Target, a GNAT family protein from Alicyclobacillaceae: MHHNDKFSVSTTLRDNPLEFYPLSFSLLLQMHTTYCEDPTWPKQWVTLEHMSEWFLGLEFDRAAAIAEAFAIFMGGKLLGLAHIHLMPPAPNTRDGSMTCIEGGTYLLPEARGNGWNPLLKRRLLRIAFQDMAADATLFFVPIHHTQARKAWDKLPEHGCLLEAQRRDHTSPPRFPEDLFLRYLRRRQFETGESFALYTVNRHQFQQAWR

Starting minibinder: TKAEEFREAFDEFIDAAKELKRALNGTSASPDDFTPEQRELLEKLDRAHEKYLRLLREIDRRE

Here is the predicted structure of the unmutated complex.
Amino acid sequence: MHHNDKFSVSTTLRDNPLEFYPLSFSLLLQMHTTYCEDPTWPKQWVTLEHMSEWFLGLEFDRAAAIAEAFAIFMGGKLLGLAHIHLMPPAPNTRDGSMTCIEGGTYLLPEARGNGWNPLLKRRLLRIAFQDMAADATLFFVPIHHTQARKAWDKLPEHGCLLEAQRRDHTSPPRFPEDLFLRYLRRRQFETGESFALYTVNRHQFQQAWR
Amino acid sequence: TKAEEFREAFDEFIDAAKELKRALNGTSASPDDFTPEQRELLEKLDRAHEKYLRLLREIDRRE
């Protein structure tokens, strides 16, 4: 079994009622059919071709134990999706020894505003830091997704990196911010979209997110 | 060529996904509640999925 057991689907944490199941393409396809016109539907899933490319890439990375995606349930009811992925080394960095895990979440419109987001983020952080030995977990949020960014303001201690705020600084960024900035720029170049990069390091996780 | 094999396998997966999407017709039915037609199309999609992954393993990694 190349799909490893550390991402087990049916495991429910004692203090977290969310149920994580492996994401299937048929479920993703059904969600696309219903939710693709939601303004916050992820751009990597806008077209069937994009969604298929993303999912097939995920399945390859899942077999290598560097990625996973989940369907999120509560009491048998679908609430949304989550995914994690090991970040590749940034080009031309001498500090690429840091293990960074990207996290991503999508809550259905009807599941929002019910307090699920903090529980979902905590569960993903536990997987990243405890099961994948992350040094940092990264979340890319499009700059104009104001509700998602406001939701981050309510979460425990974290970092937030915006390239526009960096333009006014004359000092070069220091590790690990220089690494995070390289990831942010790479993502913005690849997608043509501007992001806020939210970060949680291991110390923050241990002190504020447990 | 290998690039042609990947494109062909990807197109086959996309075609299967299009067929299933049309058969779902905007419903949010659970896979447990699929009609026989929908289940058959899901199985076709699963076969195309496995075919693509097998090709990818042959190029990048052994089994």

All structures and binding effects here are computed rather than measured, so they may be mistaken.

## Variant 1: Lys21

Problem: What does histidine in place of Lys21, in the binder's first helix, do?

Solution: It comes out ahead in the prediction and becomes the running best. Lysine rests against the target's Leu29. Histidine keeps that contact, reaches Leu48 and hydrogen-bonds to His32 and Thr33. Its ring probably suits this spot by combining a flat packing surface with polar nitrogens.

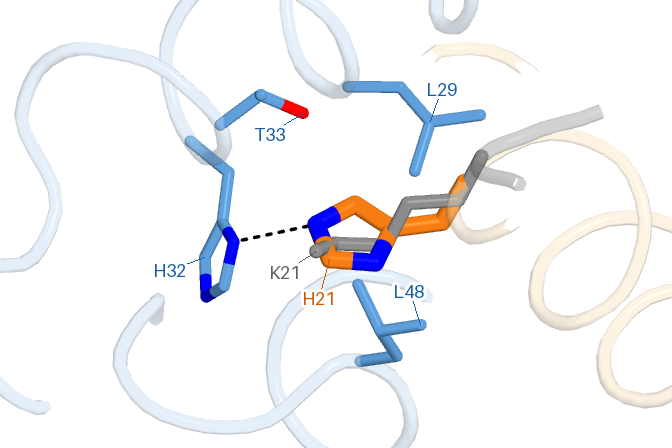
Histidine (orange) in place of Lys21 (gray), with the target's Leu29, His32, Thr33 and Leu48 in blue. Here and below, any dashes link polar atoms that lie close in one sampled model; only those that persist from model to model count as bonds in the text.

## Variant 2: Leu45

Problem: How does glutamate in place of Leu45, in the second helix, fare?

Solution: This is a far poorer predicted binder, and it is not carried forward. Leucine packs against the target's Phe25, whereas the variant cannot be placed reliably. Burying a negative charge against that aromatic ring is likely costly.

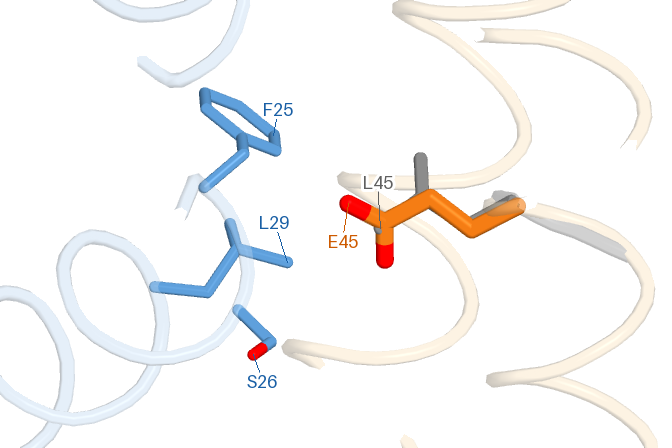
Glutamate in place of Leu45, overlaid on the earlier pose, with the target's Phe25, Ser26 and Leu29.

## Variant 3: Phe10 and His49

Problem: What about glutamine in place of Phe10 (first helix) and asparagine in place of His49 (second helix)?

Solution: The pair comes out behind in the prediction and is dropped. In the running best, Phe10 meets the target's Glu53 and Leu56, and His49 meets Phe55 and Glu59. Swapping rings for amides may weaken packing, but the new pose is uncertain and neither substitution is isolated.

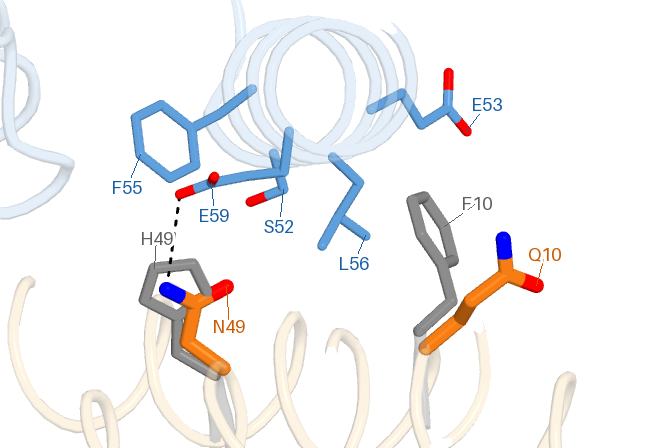
Glutamine in place of Phe10 and asparagine in place of His49, near the target's Glu53, Phe55, Leu56 and Glu59.

## Variant 4: Ala17, Pro31 and Tyr52

Problem: What follows from tryptophan in place of Ala17 (first helix), arginine in place of Pro31 (loop) and arginine in place of Tyr52 (second helix)?

Solution: The variant falls far behind in the prediction, with no dependable pose, and is discarded. Ala17 sits against the target's Phe25, where tryptophan may not fit. Tyr52 packs on the target's Leu56 and hydrogen-bonds to its backbone, while Pro31 only grazes Gln30. Crowding and lost aromatic packing are both plausible causes.

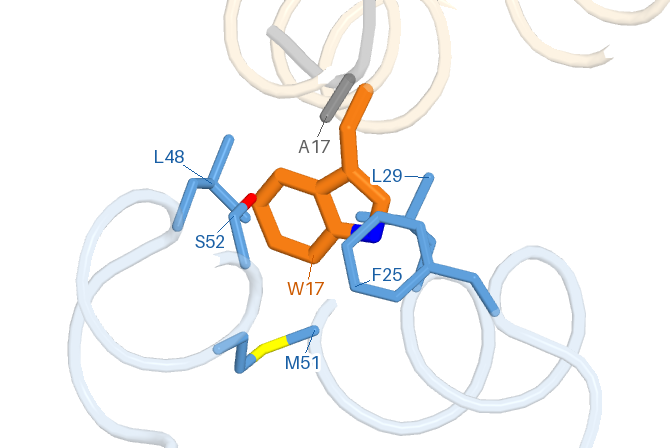
Tryptophan in place of Ala17, overlaid on the earlier pose, with the target's Phe25, Leu29, Leu48 and Met51.

## Variant 5: His21 and Leu45

Problem: How do serine in place of His21 and methionine in place of Leu45 fare together?

Solution: They make a much poorer predicted binder, with an unresolved pose, and are not kept. Serine is probably too short to span the target's Leu29, His32, Thr33 and Leu48 as histidine does. Methionine stays hydrophobic but may fit the target's Phe25 differently, so either could be responsible.

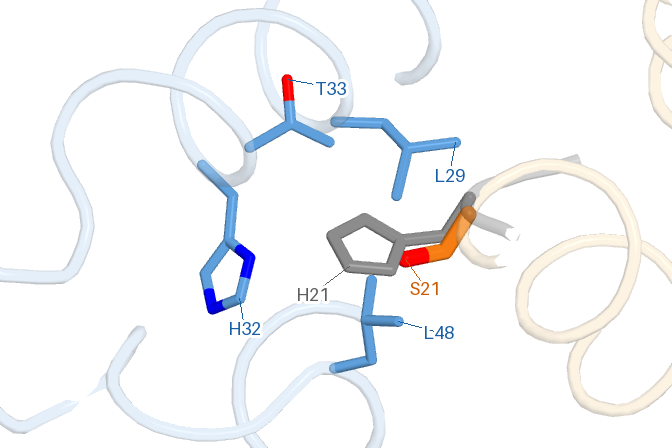
Serine in place of His21, with the target's Leu29, His32, Thr33 and Leu48.

## Variant 6: Gly26, His49 and Leu53

Problem: What happens with leucine in place of the loop's Gly26 and, in the second helix, asparagine in place of His49 and alanine in place of Leu53?

Solution: The running best stays, as this variant comes out behind in the prediction. Gly26 only brushes the target's Thr33, but His49 and Leu53 both lie against Glu59. Shortening them may remove packing, and losing glycine may strain the loop. Without a trustworthy pose, these remain guesses.

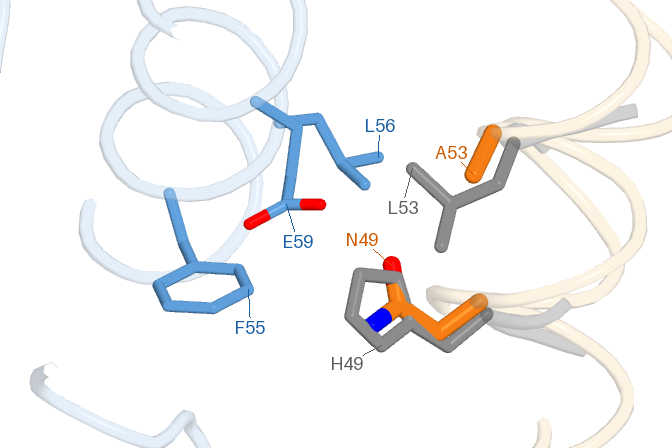
Asparagine in place of His49 and alanine in place of Leu53, with the target's Phe55, Leu56 and Glu59.

## Variant 7: Lys18 and Phe34

Problem: What do phenylalanine in place of Lys18 (first helix) and methionine in place of Phe34 (loop) do?

Solution: The result is a poorer predicted binder, and both are dropped. Lys18 forms a salt bridge with the target's Glu49, which phenylalanine cannot do, and Phe34 rests on Gln30. Either change could matter, and the variant's pose is unclear.

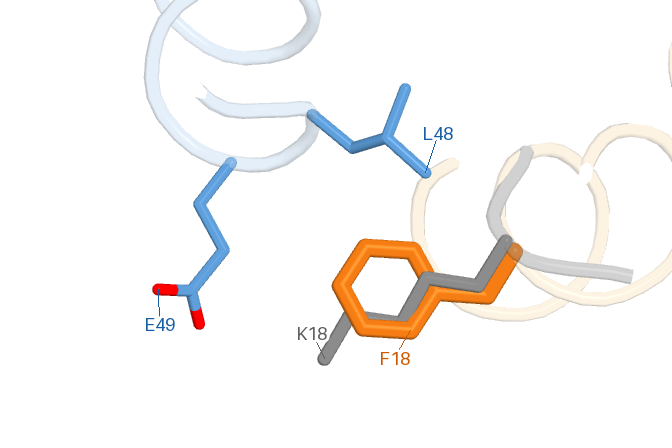
Phenylalanine in place of Lys18, with the target's Leu48 and Glu49.

## Variant 8: Phe13

Problem: How does isoleucine in place of Phe13, in the first helix, compare?

Solution: It comes out behind in the prediction, lacks a reliable pose and is set aside. Phenylalanine spans the target's Phe25, Ser52 and Leu56. Isoleucine is also hydrophobic, which suggests that the ring's size and shape matter here.

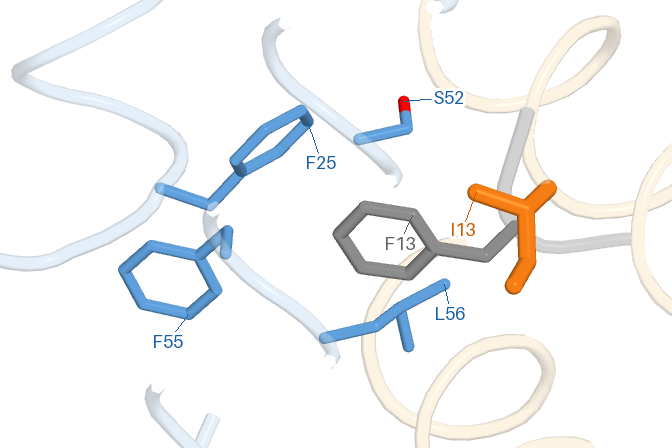
Isoleucine in place of Phe13, with the target's Phe25, Ser52, Phe55 and Leu56.

## Variant 9: Ile14 and Leu56

Problem: What about leucine in place of the binder's Ile14 (first helix) and arginine in place of its Leu56 (second helix)?

Solution: This is a far better predicted binder and the new running best. Position 14 keeps contact with the target's Glu49 and trades Ser52 for hydrophobic Leu48, while the binder's Phe10 picks up Glu49 and Ser52. Arg56 stays on the target's Phe60 but leaves Glu59. Leucine may nestle better, and arginine may suit this acidic neighborhood, though the credit cannot be divided.

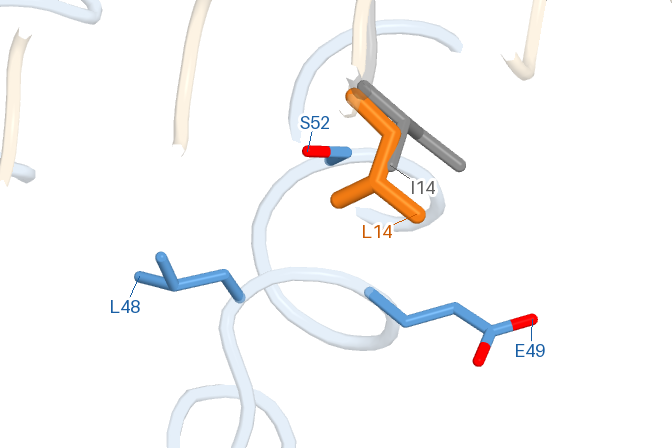
Leucine in place of Ile14, with the target's Leu48, Glu49 and Ser52.

## Variant 10: Ser30, Asp33 and His49

Problem: What comes of aspartate in place of Ser30 and glutamate in place of Asp33, both in the binder's loop, with lysine in place of His49?

Solution: The trio comes out ahead in the prediction and is carried forward. Histidine merely packs against the target's Glu59, whereas lysine forms a salt bridge with it and lies along Leu56. That charge pairing is the likeliest explanation. Neither loop position holds a steady target contact before or after, but indirect effects are possible.

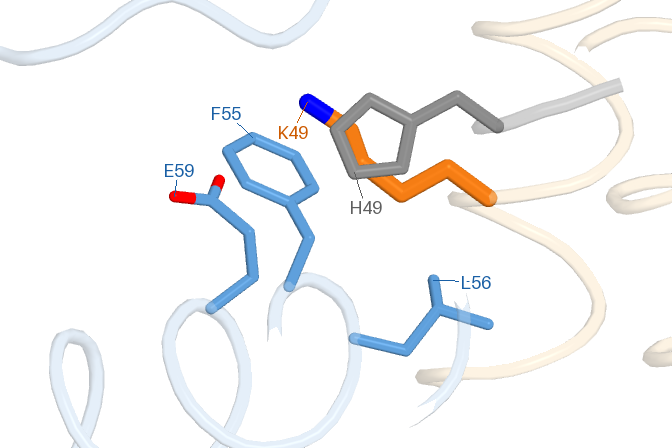
Lysine in place of His49, with the target's Phe55, Leu56 and Glu59.

## Variant 11: Leu24 and Arg54

Problem: How do proline in place of Leu24 (first helix) and glutamate in place of Arg54 (second helix) fare?

Solution: They give a poorer predicted binder and are left out. Leucine's packing on the target's Ser26 and Leu29 disappears, and proline may also distort the helix end. Position 54 has no lasting target contact in either design, so suspicion falls mainly on proline.

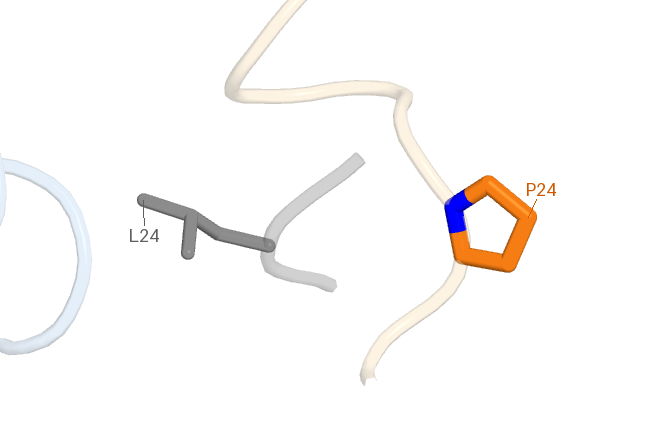
Proline in place of Leu24, with the earlier binder overlaid on the new pose and no target residue near enough to draw.

## Variant 12: Asp15 and Ala29

Problem: What do glutamate in place of Asp15 (first helix) and tyrosine in place of Ala29 (loop) do?

Solution: The variant comes out about level in the prediction, so the running best stands. Tyrosine retains alanine's packing on the target's Leu27 and Gln30 and reaches Leu78, but this position's backbone hydrogen bonds to Ser26 and Gln30 are lost. Gains and losses may cancel. Position 15 remains out of steady contact.

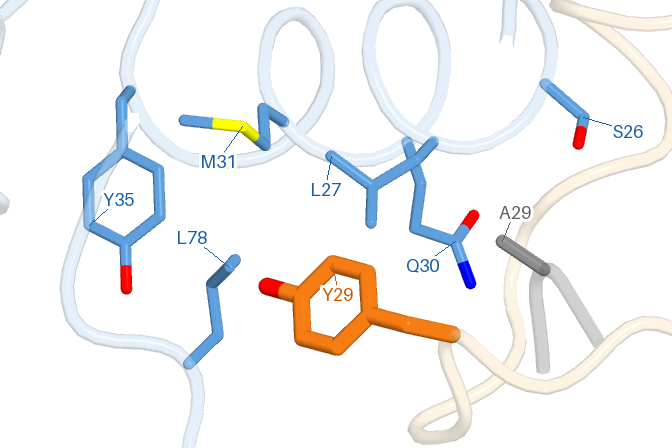
Tyrosine in place of Ala29, with the target's Ser26, Leu27, Gln30 and Leu78.

## Variant 13: Leu20

Problem: What happens with phenylalanine in place of Leu20, in the first helix?

Solution: It comes out behind in the prediction and is not adopted. The ring keeps the target's Leu29 and adds Ser26, but the binder's Leu24 shifts from Ser26 to Gln30. In the binder's loop, Thr27 loses its backbone hydrogen bond to the target's Gln30, and Ala29 leaves Leu27. The extra bulk seems to displace its neighbors.

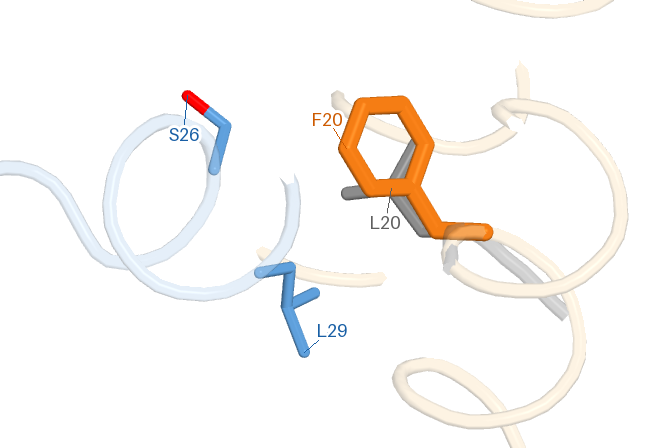
Phenylalanine in place of Leu20, with the target's Ser26 and Leu29.

## Variant 14: Leu20, Thr27 and Arg57

Problem: What if phenylalanine in place of Leu20 comes with glutamate in place of Thr27 (loop) and alanine in place of Arg57 (second helix)?

Solution: This too is a poorer predicted binder, and it is dropped. Phe20 again reaches the target's Ser26, with similar shifts nearby. Glu27 lacks threonine's backbone bond to the target's Gln30, and Ala57 keeps little of arginine's contact with Phe60. Given the previous variant, phenylalanine could account for the decline.

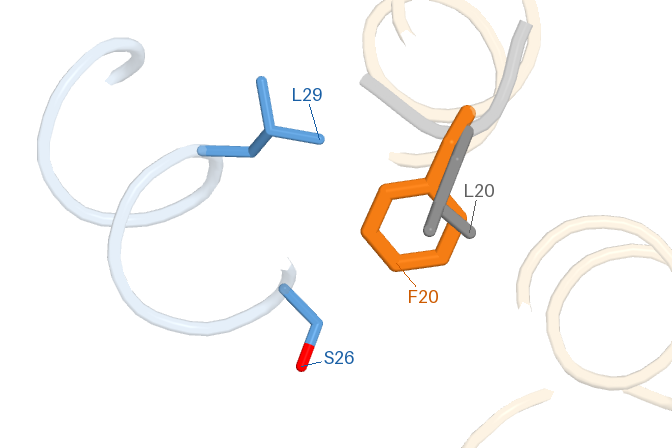
Phenylalanine in place of Leu20 in the combined variant, with the target's Ser26 and Leu29.

## Variant 15: Arg57

Problem: What does alanine in place of Arg57 do alone?

Solution: The prediction is essentially unchanged, and the running best keeps arginine. Contact with the target's Phe60 nearly vanishes, so it appears dispensable, perhaps because the binder's Leu53, Arg56 and Asp60 also cover that ring.

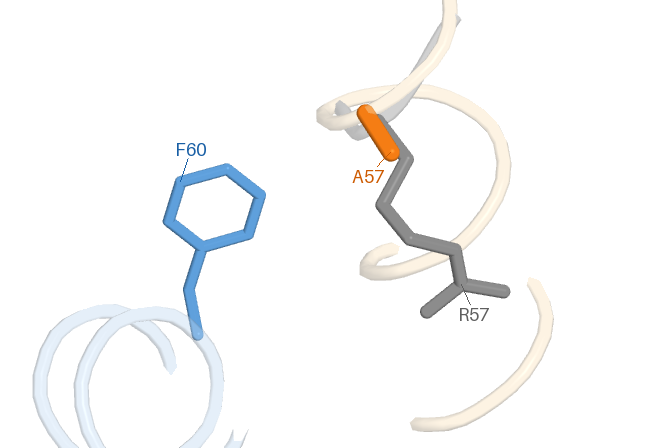
Alanine in place of Arg57, with the target's Phe60.

## What this target wants

The overall best is variant 10, a far better predicted binder than the start. It carries Leu14, His21, Asp30, Glu33, Lys49 and Arg56.

Final sequence: TKAEEFREAFDEFLDAAKELHRALNGTSADPDEFTPEQRELLEKLDRAKEKYLRLRREIDRRE

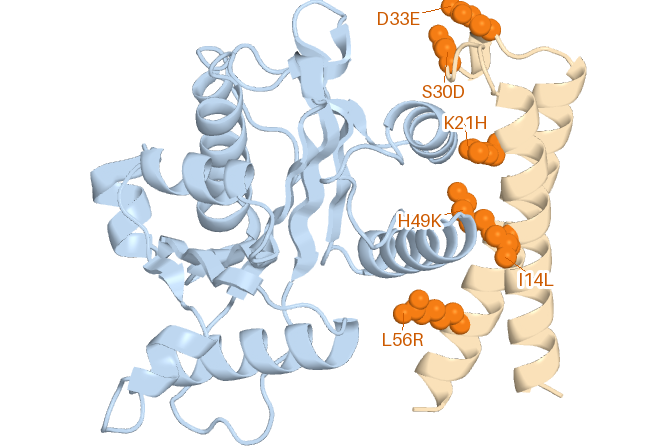
The final complex, with the target pale blue, the binder pale orange and the substituted side chains as orange spheres.

The predictions favor a well-fitted hydrophobic face against the target's Phe25, Leu29, Leu48 and Leu56. On the binder, that means phenylalanine at 13 and leucines at 20 and 45. Evidence from combined substitutions also supports aromatics at 10 and 52, a small residue at 17, and leucines at 14 and 24.

Around that face, they favor histidine at binder position 21 to hydrogen-bond with the target's His32 and Thr33. Less certainly, they favor lysine at 49 to pair with the target's Glu59 and arginine at 56 beside Phe60. Binder positions 29 and 57 appear tolerant.

They disfavor glutamate against the target's Phe25, isoleucine at binder position 13, a bulky ring at 20 and probably proline at 24. Added contact is no sure gain when it unsettles the neighboring residues.